# Minibinder variants against an NADPH-dependent FMN reductase-like domain-containing protein

The starting design was a 92-residue minibinder whose first strand lay between two target strands, hydrogen-bonded to both backbones. Its first and fourth helices rested against nearby loops and a helix of the target, an NADPH-dependent FMN reductase-like domain-containing protein.

Target sequence, possibly a single domain: MEQLAQAVRDVFTLPELDGVTLVEKPALEATTEDVLSADAYILGTTANFGYISGALKHFFDTTYNDVREPTSGRPFSYFIHGGFDTTGAERAMEAITTGLGWKLVAQPVAFTGEVEESHTDAIAEAAGTVAATVM

Starting design: RKILFIPPQEGFTPRQLASLVSFVESLIRGRGGRDRLSQEILRVAERIRRGEPREEDERRLRRYYSRLPESFPELREAIGDLIIYLERRRRQ

Backbone model:
Amino acid sequence: MEQLAQAVRDVFTLPELDGVTLVEKPALEATTEDVLSADAYILGTTANFGYISGALKHFFDTTYNDVREPTSGRPFSYFIHGGFDTTGAERAMEAITTGLGWKLVAQPVAFTGEVEESHTDAIAEAAGTVAATVM
Amino acid sequence: RKILFIPPQEGFTPRQLASLVSFVESLIRGRGGRDRLSQEILRVAERIRRGEPREEDERRLRRYYSRLPESFPELREAIGDLIIYLERRRRQ
Repeated sequence: MEQLAQAVRDVFTLPELDGVTLVEKPALEATTEDVLSADAYILGTTANFGYISGALKHFFDTTYNDVREPTSGRPFSYFIHGGFDTTGAERAMEAITTGLGWKLVAQPVAFTGEVEESHTDAIAEAAGTVAATVM
Repeated sequence: RKILFIPPQEGFTPRQLASLVSFVESLIRGRGGRDRLSQEILRVAERIRRGEPREEDERRLRRYYSRLPESFPELREAIGDLIIYLERRRRQ
């Protein structure tokens, strides 16, 4: 899991993204103000039990009503690392973010099993696409 | 320009754990939660908040998880987060 987060962080060390600041917040600490003040979102979750993590669900539940109208149309992407199935987490992300009105601008990365270079490469590409969209 | 990045949750600080525990408690009580099994899980959650889980608490959470209906996925996943927390704690 730390490999996945590091793949995102590494994108924002590139000089061509100098105008974009990555604000990293754990799901259990991110606030409505963090969401309102951001121009775009990158969301990561596990799917160990077939849905998005409880932590990420908590984030959505505590922020949704306050942010959905003012943040509608903002770009995002996401990634999911599942134990054996990511389908439930994918559906949840689609349903929740559709309700928020957020715009998916890079193909999300959903996979199971060992983290491989192809997964971190795809996550980095998605993060870069989100960044490019707000520049 | 700012991008908010929410990474996958890896471990929990005491504050994060307290937030997760409060979320679990809220979800259980929102369903009524007055039955014996729910009350047992509320006690497990409080022990976790205090940093005092019992050896059997992981098993109690797994048993509770197995009885949750698929129609209540948010509680299932929040319980799942606590199971993973205890599993990692046991390995240390």

All structures and outcomes here were computed, and no affinity was measured. Each step made one edit to the parent, the best design up to that point, and was judged against it.

## Step 1: F to T at position 23

Changing F to T at position 23, in the binder's first helix, gave a poorer predicted binder. The ring had rested against target K57, H58 and D61, whereas threonine made only a hydrogen bond to H58. That bond probably could not replace the broad aromatic surface, and F23 stayed.

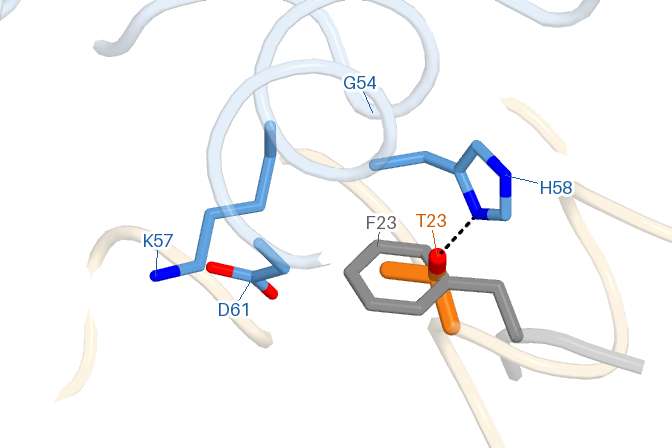
F to T at position 23, with the old side chain in gray, the new one in orange, and target K57, H58 and D61 in blue. Each close-up shows one of several predicted models, with close polar atoms joined by dashes; the discussion ignores those that don't recur across predictions.

## Step 2: F to M at position 23

The edit of F to M at position 23 was disfavored by the calculation. Methionine touched target H58 but missed K57 and D61, suggesting that a flexible nonpolar chain covered this helix less well than a flat ring. The parent was retained.

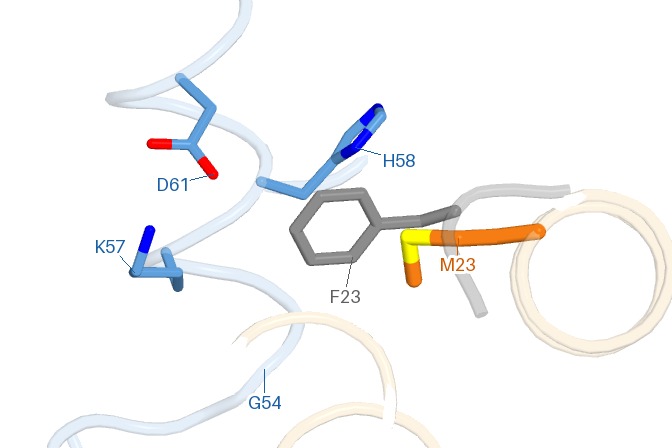
F to M at position 23, beside target K57, H58 and D61.

## Step 3: E to Y at position 77

With E to Y at position 77, in the fourth helix, the modelled interface improved, and the edit was carried forward. Glutamate had contacted target F49, Y51 and I52 and hydrogen-bonded to the backbone of G50 and Y51. Tyrosine lay against target Y51, I52 and K57, and its backbone bonded to that of G54. Removing a charge beside this largely nonpolar loop may have outweighed the lost bonds.

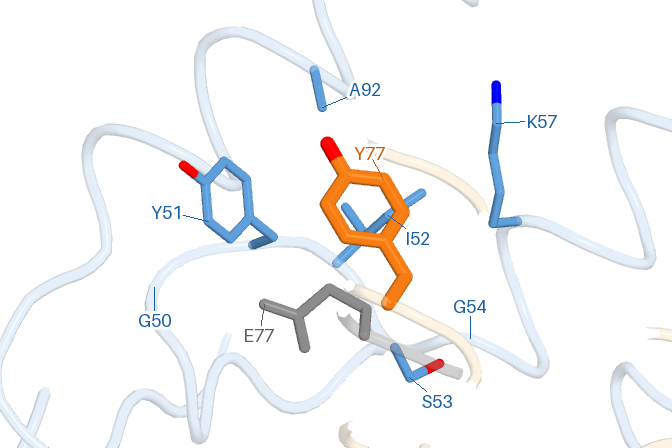
E to Y at position 77, with target G50, Y51, I52, G54 and K57.

## Step 4: L to M at position 4

Changing L to M at position 4, in the binder's strand, left predicted binding about the same and was not adopted. Methionine traded target K25 for F59 while keeping D34, V35, Y41 and the backbone bonds to A40 and I42. The two similarly sized nonpolar residues appeared interchangeable.

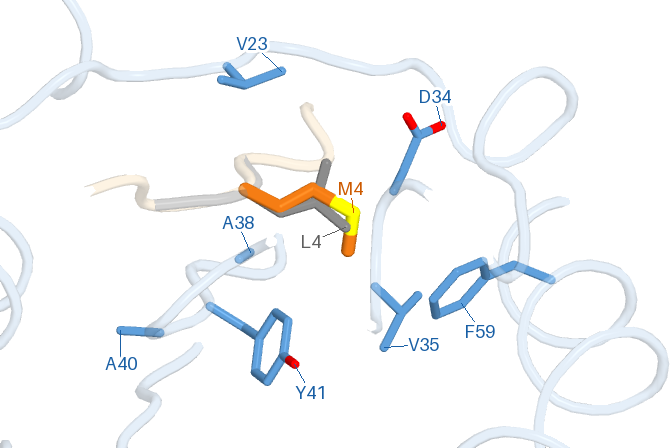
L to M at position 4, among target D34, V35, Y41 and F59.

## Step 5: D to H at position 81

The variant with D to H at position 81, in the fourth helix, was predicted to bind more weakly and was set aside. Aspartate had hydrogen-bonded to the backbone of target G54 and A55, and histidine kept only the G54 bond, along with a contact to S53. Target G54 and A55 begin a helix, where exposed backbone NH groups plausibly suited a small, negative side chain better.

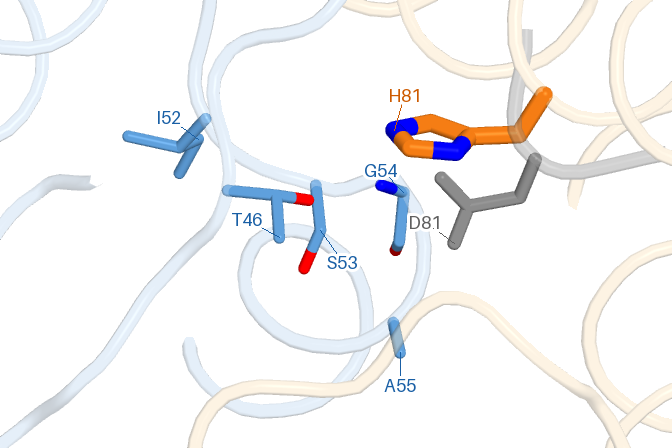
D to H at position 81, near target S53, G54 and A55.

## Step 6: E to S at position 74

Editing E to S at position 74, also in the fourth helix, produced a better predicted binder, which became the parent. Serine preserved the contact with target K57 and added a hydrogen bond to D61. The gain may have come from that bond, from removing a negative charge near the target's aspartate, or from both.

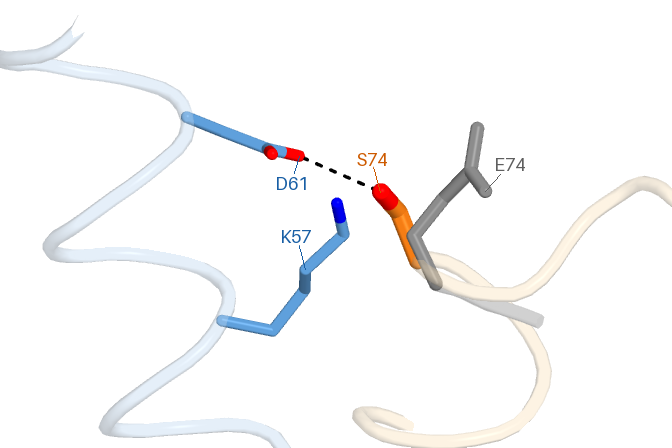
E to S at position 74, with target K57 and D61.

## Step 7: K to I at position 2

After K to I at position 2, in the strand, the modelled interface deteriorated, so lysine stayed. Isoleucine retained the contact with target V23 and the backbone bonds to D39 and A40, and also reached A38. These contacts did not explain the decline, though a positive charge near target D39 may have been useful.

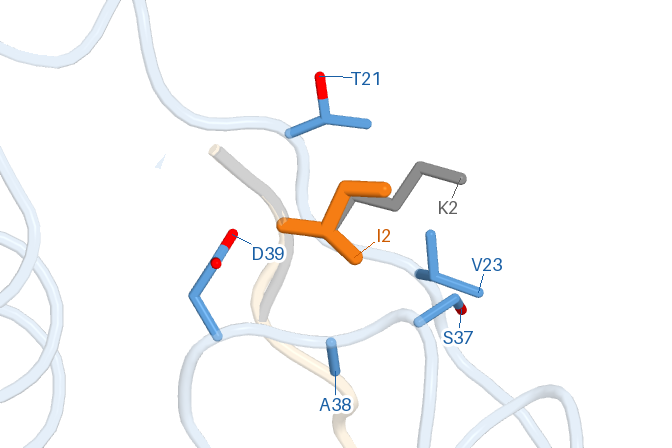
K to I at position 2, alongside target V23, A38 and D39.

## Step 8: S to F at position 19

With S to F at position 19, in the first helix, the design was expected to be a far weaker binder and was dropped. Serine had only grazed target L28, while phenylalanine pressed against L28 and H58. Elsewhere, binder Q16, S74 and D81 lost packing against target E29, K57 and S53, respectively. The bulky ring may have disturbed the seating of both helices.

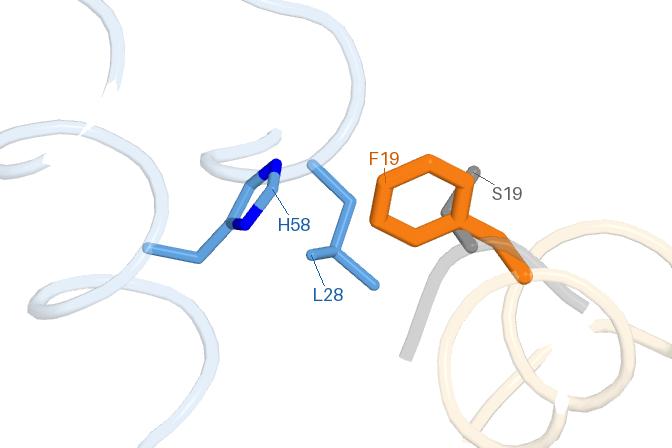
S to F at position 19, next to target L28 and H58.

## Step 9: Y to A at position 77

The calculation favored Y to A at position 77, and the edit joined S74 in the parent. Alanine touched only target Y51, giving up I52, K57 and the backbone bond to G54. Meanwhile, binder F23 gained contact with target K57, and binder D81 formed a hydrogen bond to target N48. A small nonpolar residue perhaps let its neighbors settle more closely.

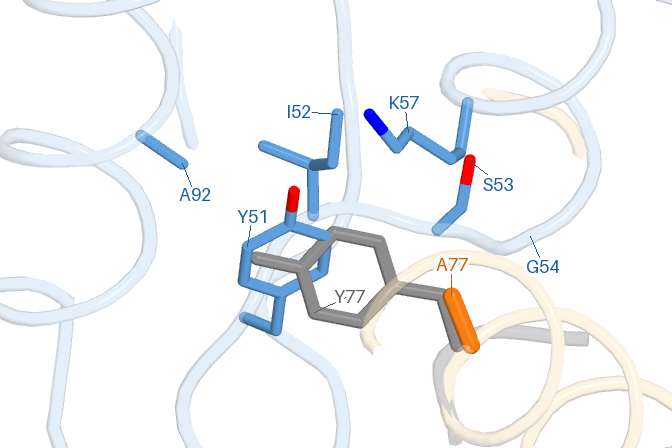
Y to A at position 77, with target Y51, I52, G54 and K57.

## Step 10: L to N at position 4

The edit of L to N at position 4 made little difference to predicted binding, and the parent stood. Asparagine lost target K25 and V35 but reached A38 and hydrogen-bonded to the backbone of D34. The strand pairing survived, which may explain why a polar residue was tolerated.

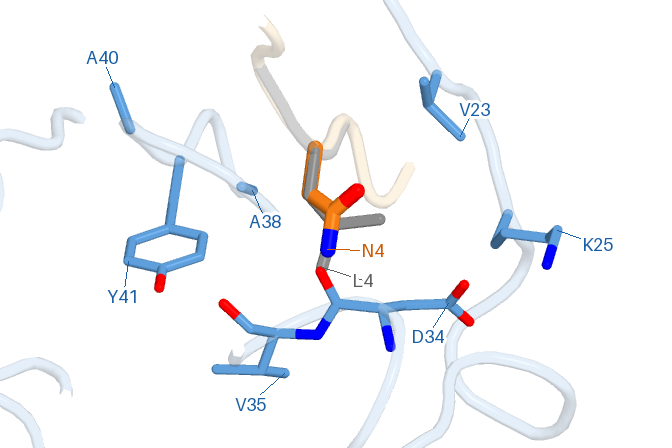
L to N at position 4, among target K25, D34, V35, A38 and Y41.

## Step 11: R to L at position 1

With R to L at position 1, at the start of the strand, the design was predicted to bind about as well, and arginine was retained. Leucine kept target V20, V134 and the backbone pairing with T21. It lost a hydrogen bond to the backbone of target V134 and gained contact with M135, apparently an even exchange.

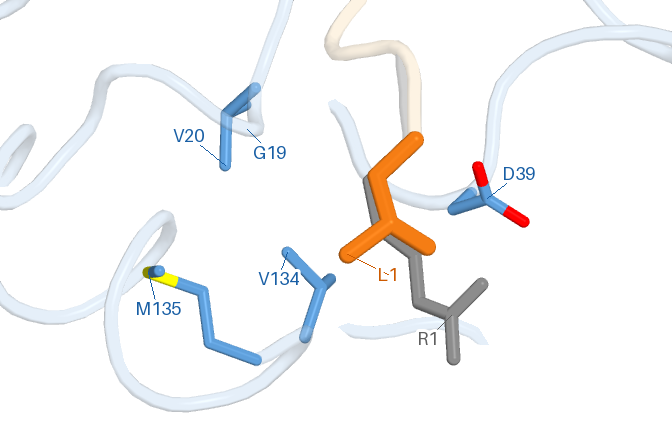
R to L at position 1, near target V20, V134 and M135.

## Step 12: F to V at position 5

The calculation was indifferent to F to V at position 5, in the strand, and the edit was not kept. Valine held on to target V8, L22 and I42 but fell short of A5, E24 and F79. The remaining nonpolar contacts and the backbone bonds to target V23 and K25 seemed sufficient.

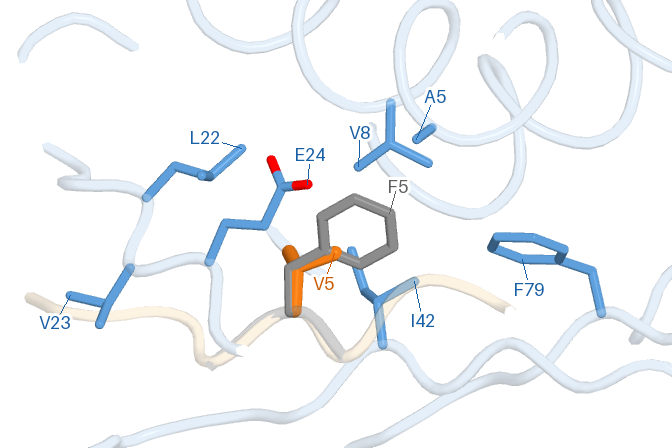
F to V at position 5, with target A5, V8, L22, I42 and F79.

## Step 13: P to L at position 8

Changing P to L at position 8, in the loop after the strand, gave a comparable predicted binder that did not replace the parent. Leucine kept target G44, T45 and F79 and extended to target M1, T46 and H81. Any benefit may have been offset by a looser loop or by the lost contact between binder Q9 and target A55.

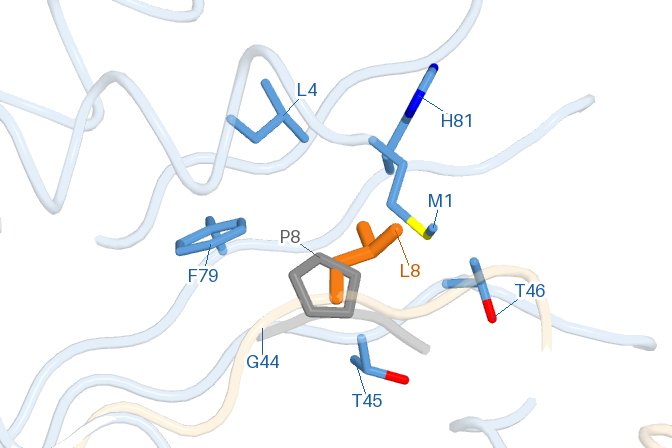
P to L at position 8, beside target M1, G44, T45, T46, F79 and H81.

## Step 14: L to A at position 4

Predicted binding was essentially unchanged by L to A at position 4, and leucine stayed. Alanine lost target K25, D34 and V35, keeping only Y41 and the backbone bonds to A40 and I42. Together with the methionine and asparagine variants, this suggested that the position worked mainly through its backbone.

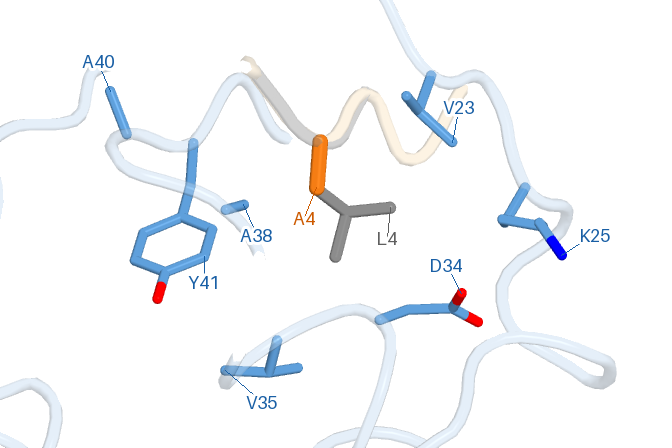
L to A at position 4, among target K25, D34, V35 and Y41.

## Step 15: P to T at position 8

With P to T at position 8, the modelled interface was about as good as the parent's, and proline remained. Threonine met the same target residues, G44, T45 and F79, so the proline ring did not appear essential.

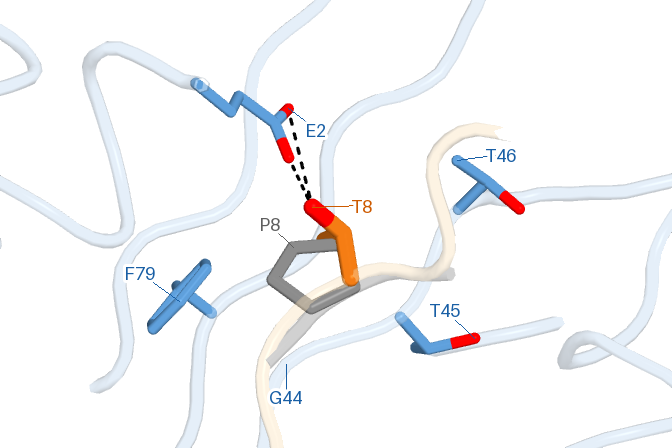
P to T at position 8, near target G44, T45 and F79.

## Step 16: A to N at position 77

The variant with A to N at position 77 was predicted to bind far more weakly, so alanine was kept. Asparagine contacted target K57 and made a backbone bond to G54, but lost Y51. Binder P73 also lost target Y51, and binder F23 lost target K57. Tyrosine had made the same backbone bond while holding Y51, so the likelier problem was a polar amide that left this target ring uncovered.

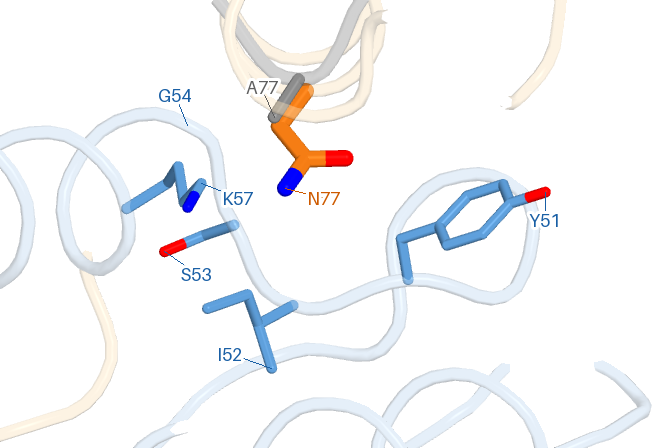
A to N at position 77, with target Y51, G54 and K57.

## The final design

The best design came from step 9 and differed from the start by E to S at position 74 and E to A at position 77. It was a far better predicted binder than the start, and its interface was modelled with confidence.

Final design: RKILFIPPQEGFTPRQLASLVSFVESLIRGRGGRDRLSQEILRVAERIRRGEPREEDERRLRRYYSRLPESFPSLRAAIGDLIIYLERRRRQ

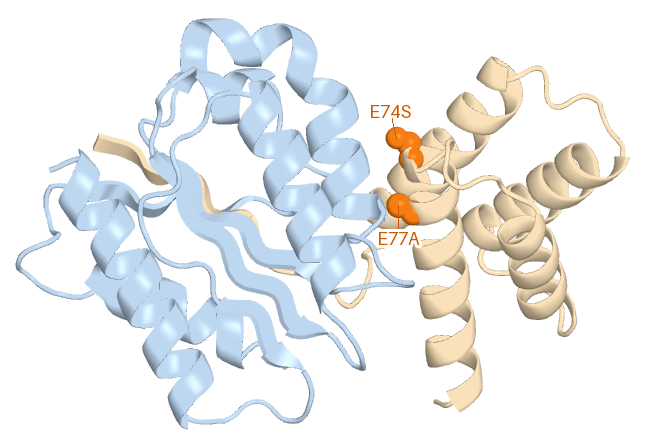
The whole final complex, with the target in pale blue, the binder in pale orange, and the changed side chains, S74 and A77, as orange spheres.

## What this target wants from a binder

The predictions favored designs built on a strand, binder positions 1 to 6, paired through its backbone with the target's strands. Binder I3 and I6 sat among nonpolar target residues, and Y65, I83 and I84 covered target F49, though none of these binder residues was varied. Binder positions 1, 4, 5 and 8 tolerated every replacement tried, while position 2 did better with lysine than isoleucine.

Side chains mattered more in the binder's helices. The calculation favored an aromatic ring at position 23 against target K57, H58 and D61, serine at 74 near target D61, alanine at 77 against target Y51, and aspartate at 81 by the backbone of target G54 and A55. It disfavored a bulky ring at 19, threonine or methionine at 23, glutamate at 74 or 77, histidine at 81 and, strongly, asparagine at 77.